# Stepwise substitutions in a nanobody against a putative addiction module antidote protein

Target, a putative addiction module antidote protein from Duganella lactea (possibly one domain of it): MPDYHPYDFAAALVDAASIKTFLSEALQPGDMRYFSAALTIVGRSKGITELAVKTALPHEQIAAALTAPDNLRSATTCAILQAIGLQLHPSSAS

Starting binder, a 118-residue nanobody: QVQLVESGGGLVQAGGSLRLSCAASGSIFKEMPMGWYRQAPGKERELVAAIFGAPTHTYYADSVKGRFTISRDNAKNTVYLQMNSLKPEDTAVYYCAAEDLYYGTQYWGQGTQVTVSS

A model of the two together, with the target as the first chain:
């Protein structure tokens, strides 16, 4: 069996609040490829449990949508961002 | 290709302090998530502290909150772990890790031993 470490920093994302902070900071550079990669980390995190409650979506659907290559275009991703109070356009953030 | 080199480990009495350093070399993107894992004998490797893009965006395991501080010097491509009020339970090999979000590649150091005597 390969020597898999819990290799991702997704272990730090334990609830919706930590996810919001992480994604808010990942959005600051304005590089949407970076933000898409940050969504992938969220999709592997334990914090998905709280996101599933907030959106009334299945855990598996959330994980699949956030880890997909086109996660920025997913309706599920949009629902997640709305549920935690994030928007992809800085001019509409306030 | 990123290489990570840890330093600063050693033997210290309970209640003492150590500062670990992790120097990154090679191609590294700014604000790459970096952190420290530890593995005590007979236990699984656990995430101890992490630092993300913003210098204030950090994570600490409950067992080290208030005692350990992670920081990053991007000019030197170095991450530090200040370990205060050390306990025998902190005895472990400490590994530096980094993740390149664009490629999903993880990099690991060789580890540095921290031993806390009572």

The site is a largely helical surface within the target's first 41 residues, with adjoining loops. Numbering is sequential along each chain and follows no antibody scheme. All structures and binding outcomes here come from computation, and none is measured. Each design is compared with its parent, the best design up to that point, and every substitution is in the binder.

## Design 1: serine in place of Ala54, asparagine in place of Glu99

Ala54 lies in CDR2 and Glu99 in CDR3. Their contacts are unknown because the starting binder cannot be placed reliably.

According to the prediction, this variant binds better, and it becomes the parent. Ser54 grazes target Glu25, while Asn99 brushes target Tyr7, Asp8 and Phe9. Removing a negative charge near Asp8 may help, although neither substitution is tested alone.

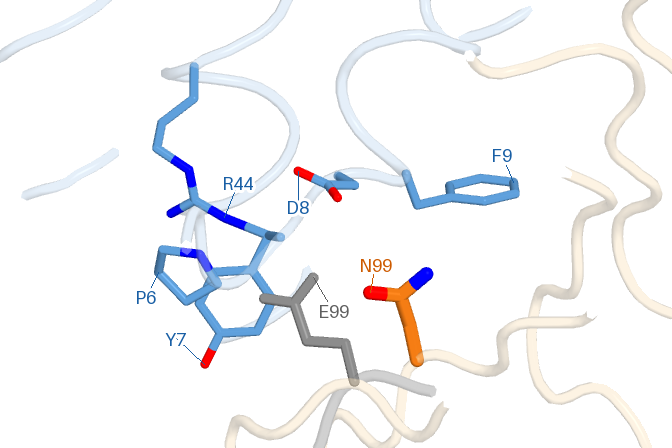
Asparagine (new, orange) in place of Glu99 (old, gray), with target Tyr7, Asp8 and Phe9 among the residues in blue. Here and below, any dashes link polar atoms that lie close in one sampled model; the text goes by what most predictions agree on, which may be fewer bonds.

## Design 2: methionine in place of Phe52

Phe52, in CDR2, rests against target Phe9, Leu13, Ser18, Thr21 and Phe22.

By the model's reckoning, the variant is a weaker binder, and the parent stays. No dependable pose emerges. Methionine is hydrophobic but flexible, and may define the fit less well than a rigid ring.

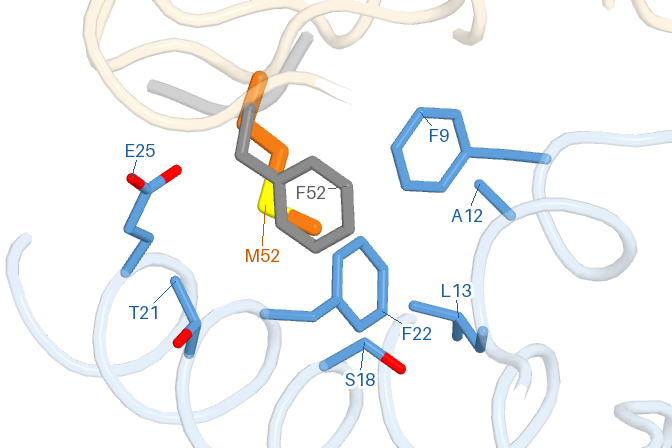
Methionine in place of Phe52, with target Phe9, Leu13 and Phe22.

## Design 3: isoleucine in place of Pro33, arginine in place of Thr56, asparagine in place of His57

Pro33, in CDR1, contacts target Phe9 and Phe22. In CDR2, Thr56 has no stable partner and His57 meets target Thr21.

Predicted affinity is about level, so the parent is retained. Ile33 keeps only Phe9, Asn57 moves against target Glu25, and Arg56 remains free. Binder Glu31 and Tyr37 gain contacts while binder Phe52 loses Phe9 and Thr21, so gains and losses may cancel.

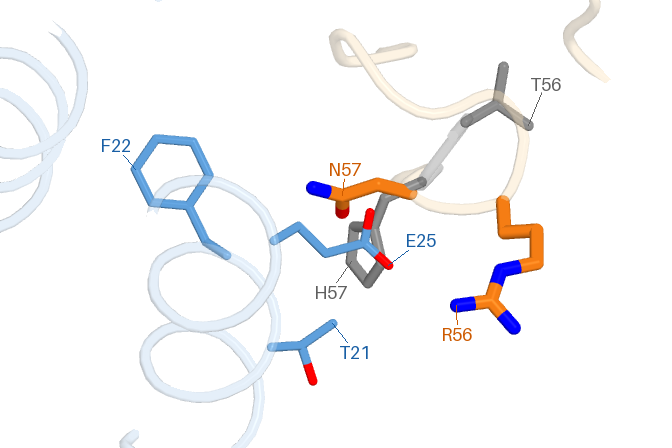
Asparagine in place of His57 and arginine in place of Thr56, with the old binder laid onto the new pose beside target Thr21, Phe22 and Glu25.

## Design 4: asparagine in place of Phe52

Phe52 still occupies the patch that includes target Phe9, Leu13 and Phe22.

This variant is predicted to be far looser than the parent and is dropped. Its placement is uncertain. A small polar amide probably cannot cover this largely nonpolar surface.

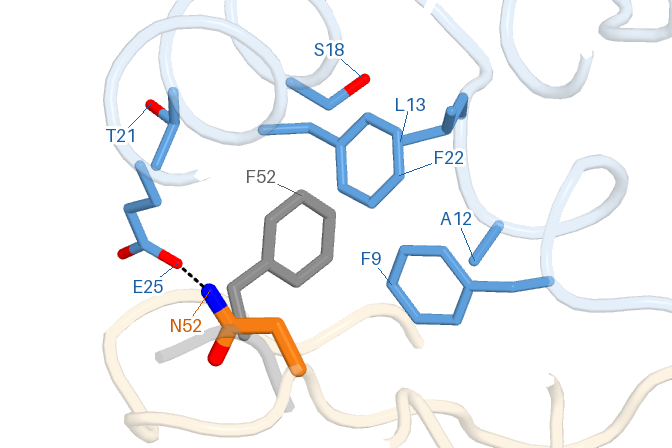
Asparagine in place of Phe52, with target Phe9, Leu13 and Phe22.

## Design 5: isoleucine in place of Pro33, leucine in place of Phe52, asparagine in place of His57

Pro33 and Phe52 both contact target Phe9 and Phe22, and His57 lies against target Thr21.

Relative to the parent, this design is predicted to bind far better, and it takes over. Ile33 holds both phenylalanines, Leu52 meets target Ala12, and Asn57 keeps Thr21 while hydrogen-bonding to target Glu25. Binder Glu31 bonds through its backbone to target Tyr34, and binder Tyr37 to the backbone of Phe9. The smaller leucine may let its neighbors settle, but design 3 also differs at position 56, so leucine's share is not isolated.

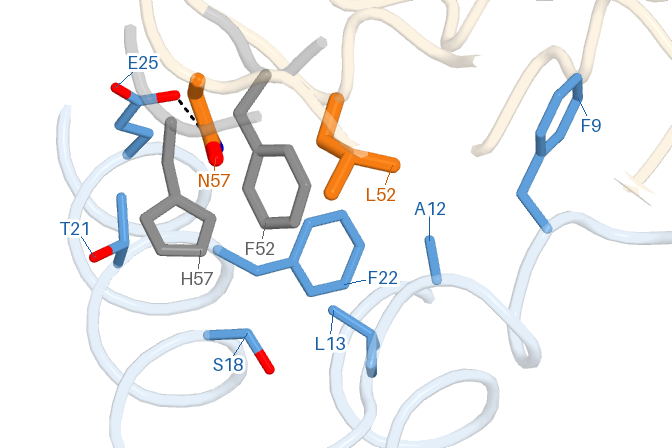
Leucine in place of Phe52 and asparagine in place of His57, with target Ala12, Thr21, Phe22 and Glu25.

## Design 6: isoleucine in place of Tyr59

Tyr59, in CDR2, lies against target Ala12.

In the model, this binder falls far short of the parent, which stands. It has no reliable docking position. The broad ring may cover the target's small side chain in a way that isoleucine cannot, though that contact hardly explains so large a loss.

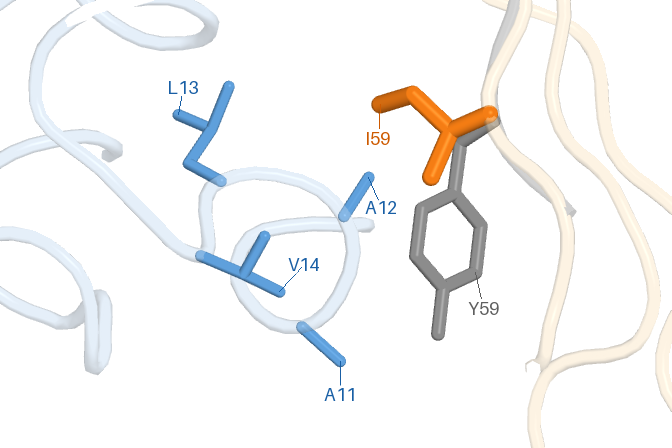
Isoleucine in place of Tyr59, laid onto the earlier design's pose, with target Ala11 and Ala12.

## Design 7: arginine in place of Gly104

Gly104, in CDR3, makes no lasting contact with the target.

The prediction is for better binding, and this design becomes the parent. Arg104 hydrogen-bonds to target Ser36 and leans on target Ala37, although binder Tyr102 loses target Tyr34. A long side chain with a hydrogen-bonding tip apparently reaches a helix that glycine leaves unused.

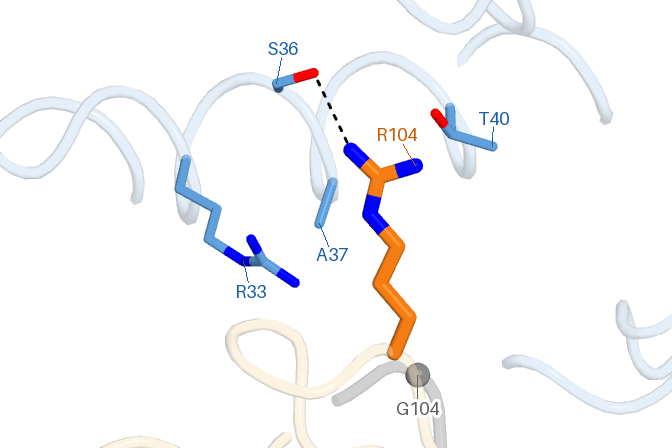
Arginine in place of Gly104, with target Arg33, Ser36 and Ala37.

## Design 8: tyrosine in place of Glu31, asparagine in place of Ile33 and Tyr59, phenylalanine in place of Arg104

Glu31, in CDR1, bonds through its backbone to target Tyr34. Ile33 contacts target Phe9 and Phe22, Tyr59 target Ala12, and Arg104 target Ser36 and Ala37.

The model rates this a far weaker binder, and it is discarded. The pose shifts. Tyr31 bonds to target Asp31, but Asn33 loses Phe22, Asn59 moves to target Tyr7, Phe104 finds no steady partner, and binder Tyr37 releases Phe9. Lost nonpolar contact and the missing arginine bond may both contribute.

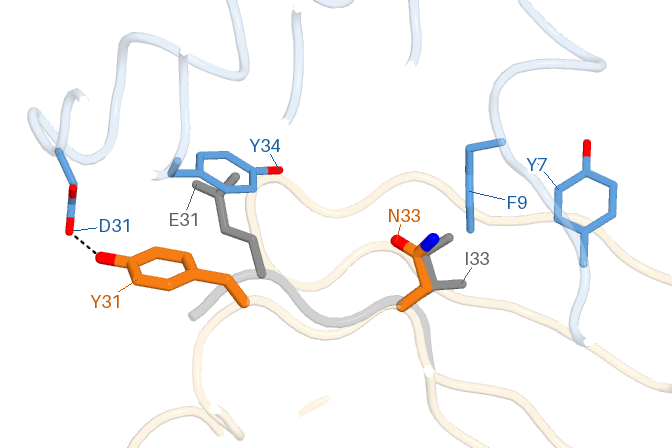
Asparagine in place of Ile33 and tyrosine in place of Glu31, with the old binder laid onto the new pose beside target Phe9, Asp31 and Tyr34.

## Design 9: arginine in place of Phe29, threonine in place of Ile33, aspartate in place of Asn57

Phe29, in CDR1, has no persistent target contact. Ile33 touches target Phe9 and Phe22, and Asn57 contacts target Thr21 and bonds to target Glu25.

Predicted affinity drops sharply, leaving the parent unchanged. The model cannot settle on a pose. Aspartate may repel Glu25, and threonine offers the phenylalanines less nonpolar surface, but the effects cannot be separated.

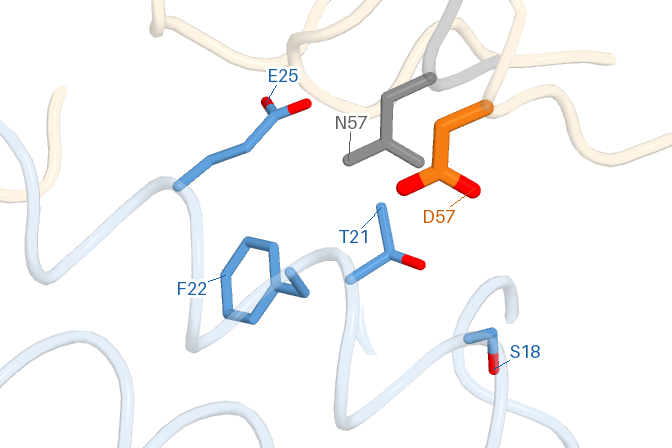
Aspartate in place of Asn57, with target Thr21, Phe22 and Glu25.

## Design 10: leucine in place of Gly53, serine in place of Tyr102

Gly53, in CDR2, only skims target Glu25. Tyr102, in CDR3, rests on target Asp31 and Arg33.

This design is predicted to be roughly indistinguishable from the parent, which is kept. Leu53 reaches target Phe22, Glu25, Ala26 and Tyr34, whereas Ser102 merely grazes Tyr34. The added surface may offset the lost ring, or both changes may matter little.

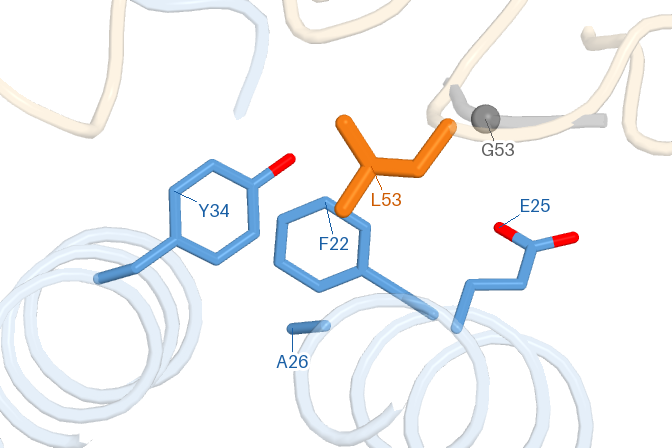
Leucine in place of Gly53, with target Phe22, Glu25, Ala26 and Tyr34.

## Design 11: valine in place of Met34

Met34, in CDR1, makes marginal contact with target Phe9.

Relative to the parent, predicted binding is about the same, and the substitution is not adopted. Valine touches Phe9 just as lightly. This side chain usually faces the nanobody core, which may explain the indifference.

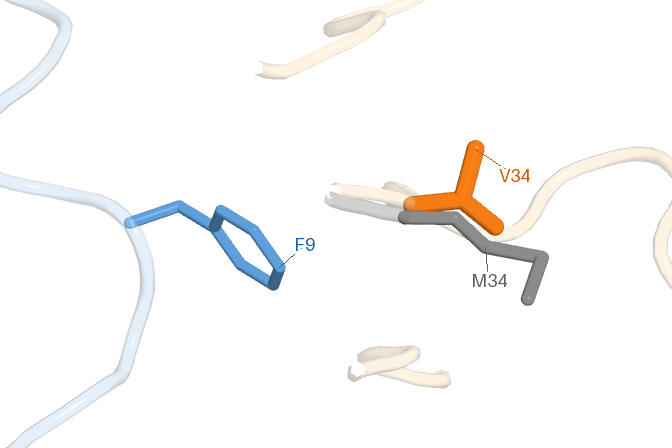
Valine in place of Met34, with target Phe9.

## Design 12: glycine in place of Glu31, leucine in place of Gly53

Glu31 uses its backbone to bond to target Tyr34, and Gly53 lightly touches target Glu25.

The modelled binder performs like the parent and does not replace it. Gly31 preserves the bond, which needs no side chain. Leu53 again fills the space by target Phe22, Ala26 and Tyr34, while binder Ser54 trades a backbone bond to Glu25 for simple contact. Added contact need not raise predicted affinity.

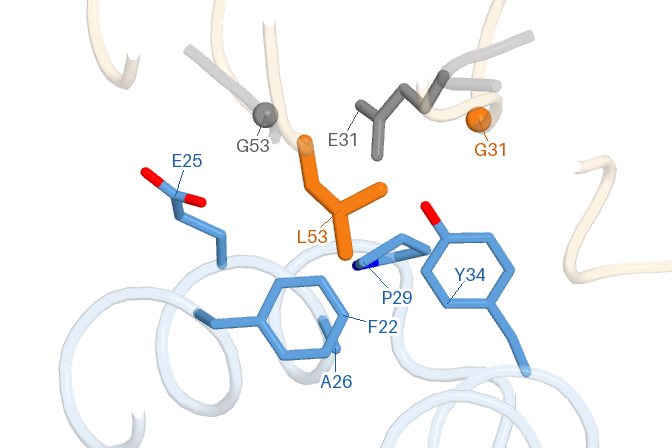
Leucine in place of Gly53 and glycine in place of Glu31, with target Phe22, Glu25, Ala26 and Tyr34.

## Design 13: leucine in place of Gly53, glutamate in place of Pro55, arginine in place of Thr56, phenylalanine in place of Asn99

Gly53 skims target Glu25, Pro55 and Thr56 in CDR2 have no stable partners, and Asn99 contacts target Phe9.

According to the prediction, binding improves, and this design becomes the parent. Leu53 makes the same side-chain contacts as before, Arg56 hydrogen-bonds to target Thr21, Phe99 meets target Pro6, and Glu55 stays free. The pose shifts: binder Ile33 reaches target Ile41, and framework Tyr37 and Leu47 engage target Asp8, while contacts with target Tyr7 are lost. Leu53 and Arg56 each appear in earlier designs with no predicted gain, so the benefit may depend on Phe99 or on the combination.

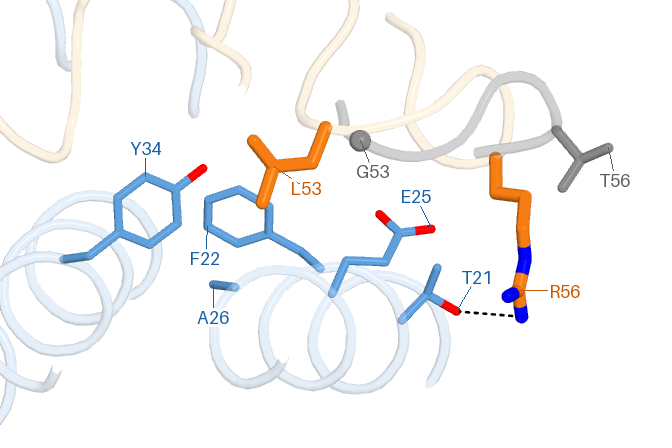
Leucine in place of Gly53 and arginine in place of Thr56, with target Thr21, Phe22, Glu25, Ala26 and Tyr34.

## Design 14: glycine in place of Glu31, methionine in place of Leu52, serine in place of Arg104

Glu31 retains its backbone bond to target Tyr34. Leu52 now contacts target Phe9, Ala12, Leu13 and Phe22, and Arg104 bonds to the backbone of target Arg33 and touches target Ala37.

By the model's reckoning this binder is weaker, and the parent remains. Gly31 and Met52 reproduce the old contacts, but Ser104 has no steady partner. That loss is the most visible explanation, though this design does not isolate it.

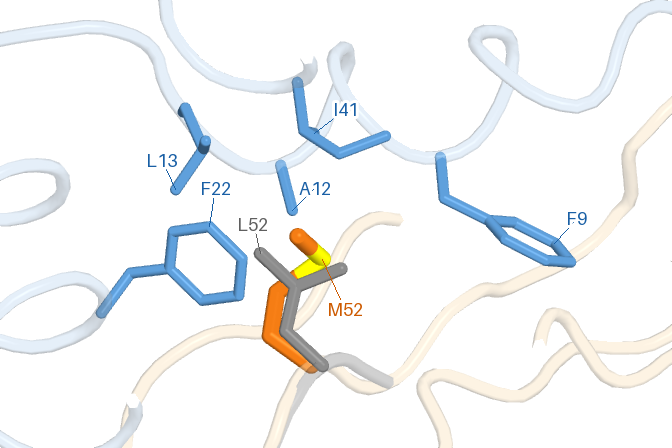
Methionine in place of Leu52, with target Phe9, Ala12, Leu13 and Phe22.

## Design 15: serine in place of Arg104

Arg104 spans the target's Arg33 backbone and Ala37.

Predicted affinity falls, so arginine stays. Ser104 only brushes Ala37, and binder Ile33 loses target Ile41, although binder Phe99 gains target Phe9. Serine is probably too short to make the backbone bond.

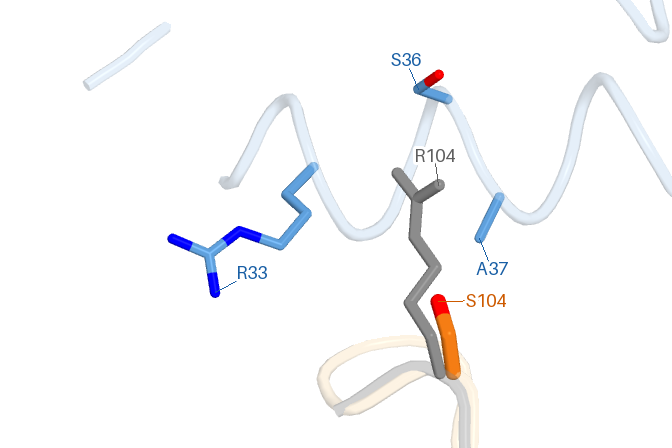
Serine in place of Arg104, with target Arg33, Ser36 and Ala37.

## Design 16: valine in place of Met34, isoleucine in place of Thr58, serine in place of Tyr102 and Arg104

Met34 grazes target Phe9, and Thr58, in CDR2, grazes target Ala12. Tyr102 lies on target Asp31, and Arg104 holds target Arg33 and Ala37.

This design is predicted to be far looser and is set aside. Val34 still grazes Phe9, Ile58 has no stable contact, and Ser102 bonds to Asp31. Ser104 loses the Arg33 bond, and binder Lys30 releases target Pro29 and Tyr34. The predicted loss exceeds that from Ser104 alone, suggesting that the other substitutions add a cost.

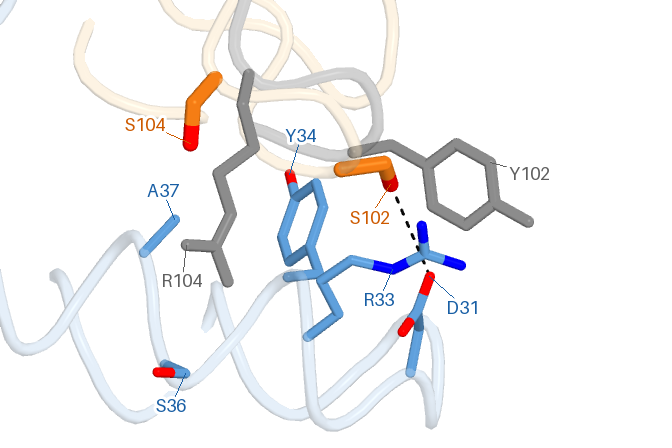
Serine in place of both Tyr102 and Arg104, with target Asp31, Arg33 and Ala37.

## Design 17: methionine in place of Arg104

Arg104 contacts target Ala37 and donates a hydrogen bond to the backbone of target Arg33.

Relative to the parent, this variant is expected to bind worse, and it is not kept. Met104 preserves the Ala37 contact but not the bond, and binder Ile33 again loses target Ile41. Length alone seems insufficient without the polar tip.

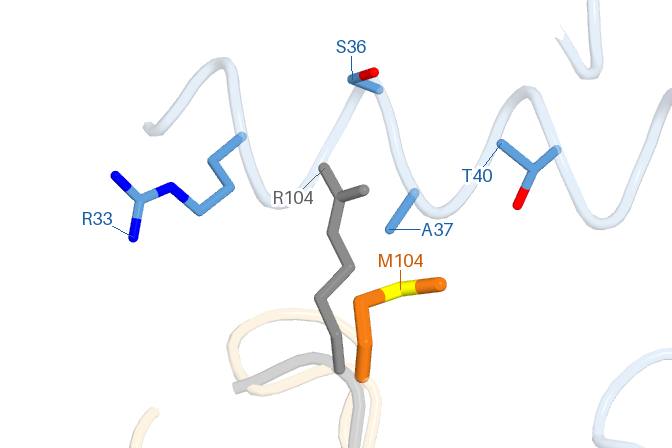
Methionine in place of Arg104, with target Arg33, Ser36 and Ala37.

## The resulting binder

Design 13 is the best overall. It has a confidently modelled interface and is predicted to bind far better than the start.

Its sequence: QVQLVESGGGLVQAGGSLRLSCAASGSIFKEMIMGWYRQAPGKERELVAAILLSERNTYYADSVKGRFTISRDNAKNTVYLQMNSLKPEDTAVYYCAAFDLYYRTQYWGQGTQVTVSS

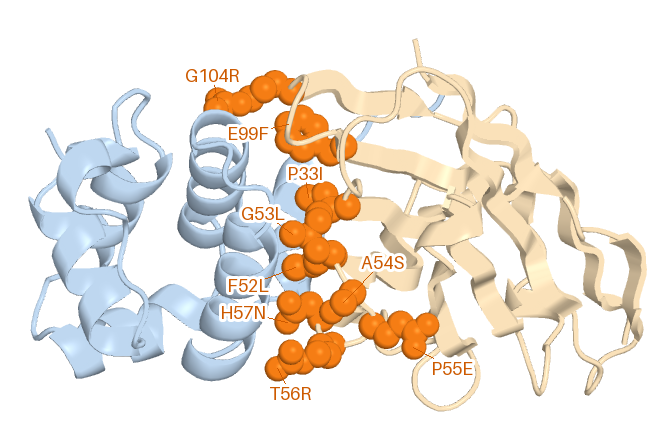
The whole final complex, with the target pale blue, the binder pale orange, and side chains that differ from the start as orange spheres.

## What the predictions favor against this target

The predictions favor nonpolar side chains around target Phe9 and Phe22, supplied by binder Ile33, Leu52 and Leu53, with Tyr59 covering target Ala11 and Ala12. Binder Leu101 adds contact with target Tyr34, Ala37 and Ala38. The target's N-terminal stretch is held by binder Phe99 and framework residues including Tyr37 and Trp108. Of these, Leu101 and the framework are never varied.

At the edges, the predictions favor hydrogen-bond donors. Binder Ser54, Arg56 and Asn57 engage the helix carrying target Thr21 and Glu25. Arginine at binder position 104 has the clearest support, since glycine, serine and methionine each give weaker predicted binding in direct comparisons. Binder position 31 bonds through its backbone and appears to tolerate glycine, and position 34 accepts valine.

The predictions argue against asparagine or methionine in place of Phe52, isoleucine in place of Tyr59, and loss of Arg104. Polar residues at binder position 33 and aspartate at 57, near target Glu25, also look unfavorable, although they are tested only alongside other substitutions.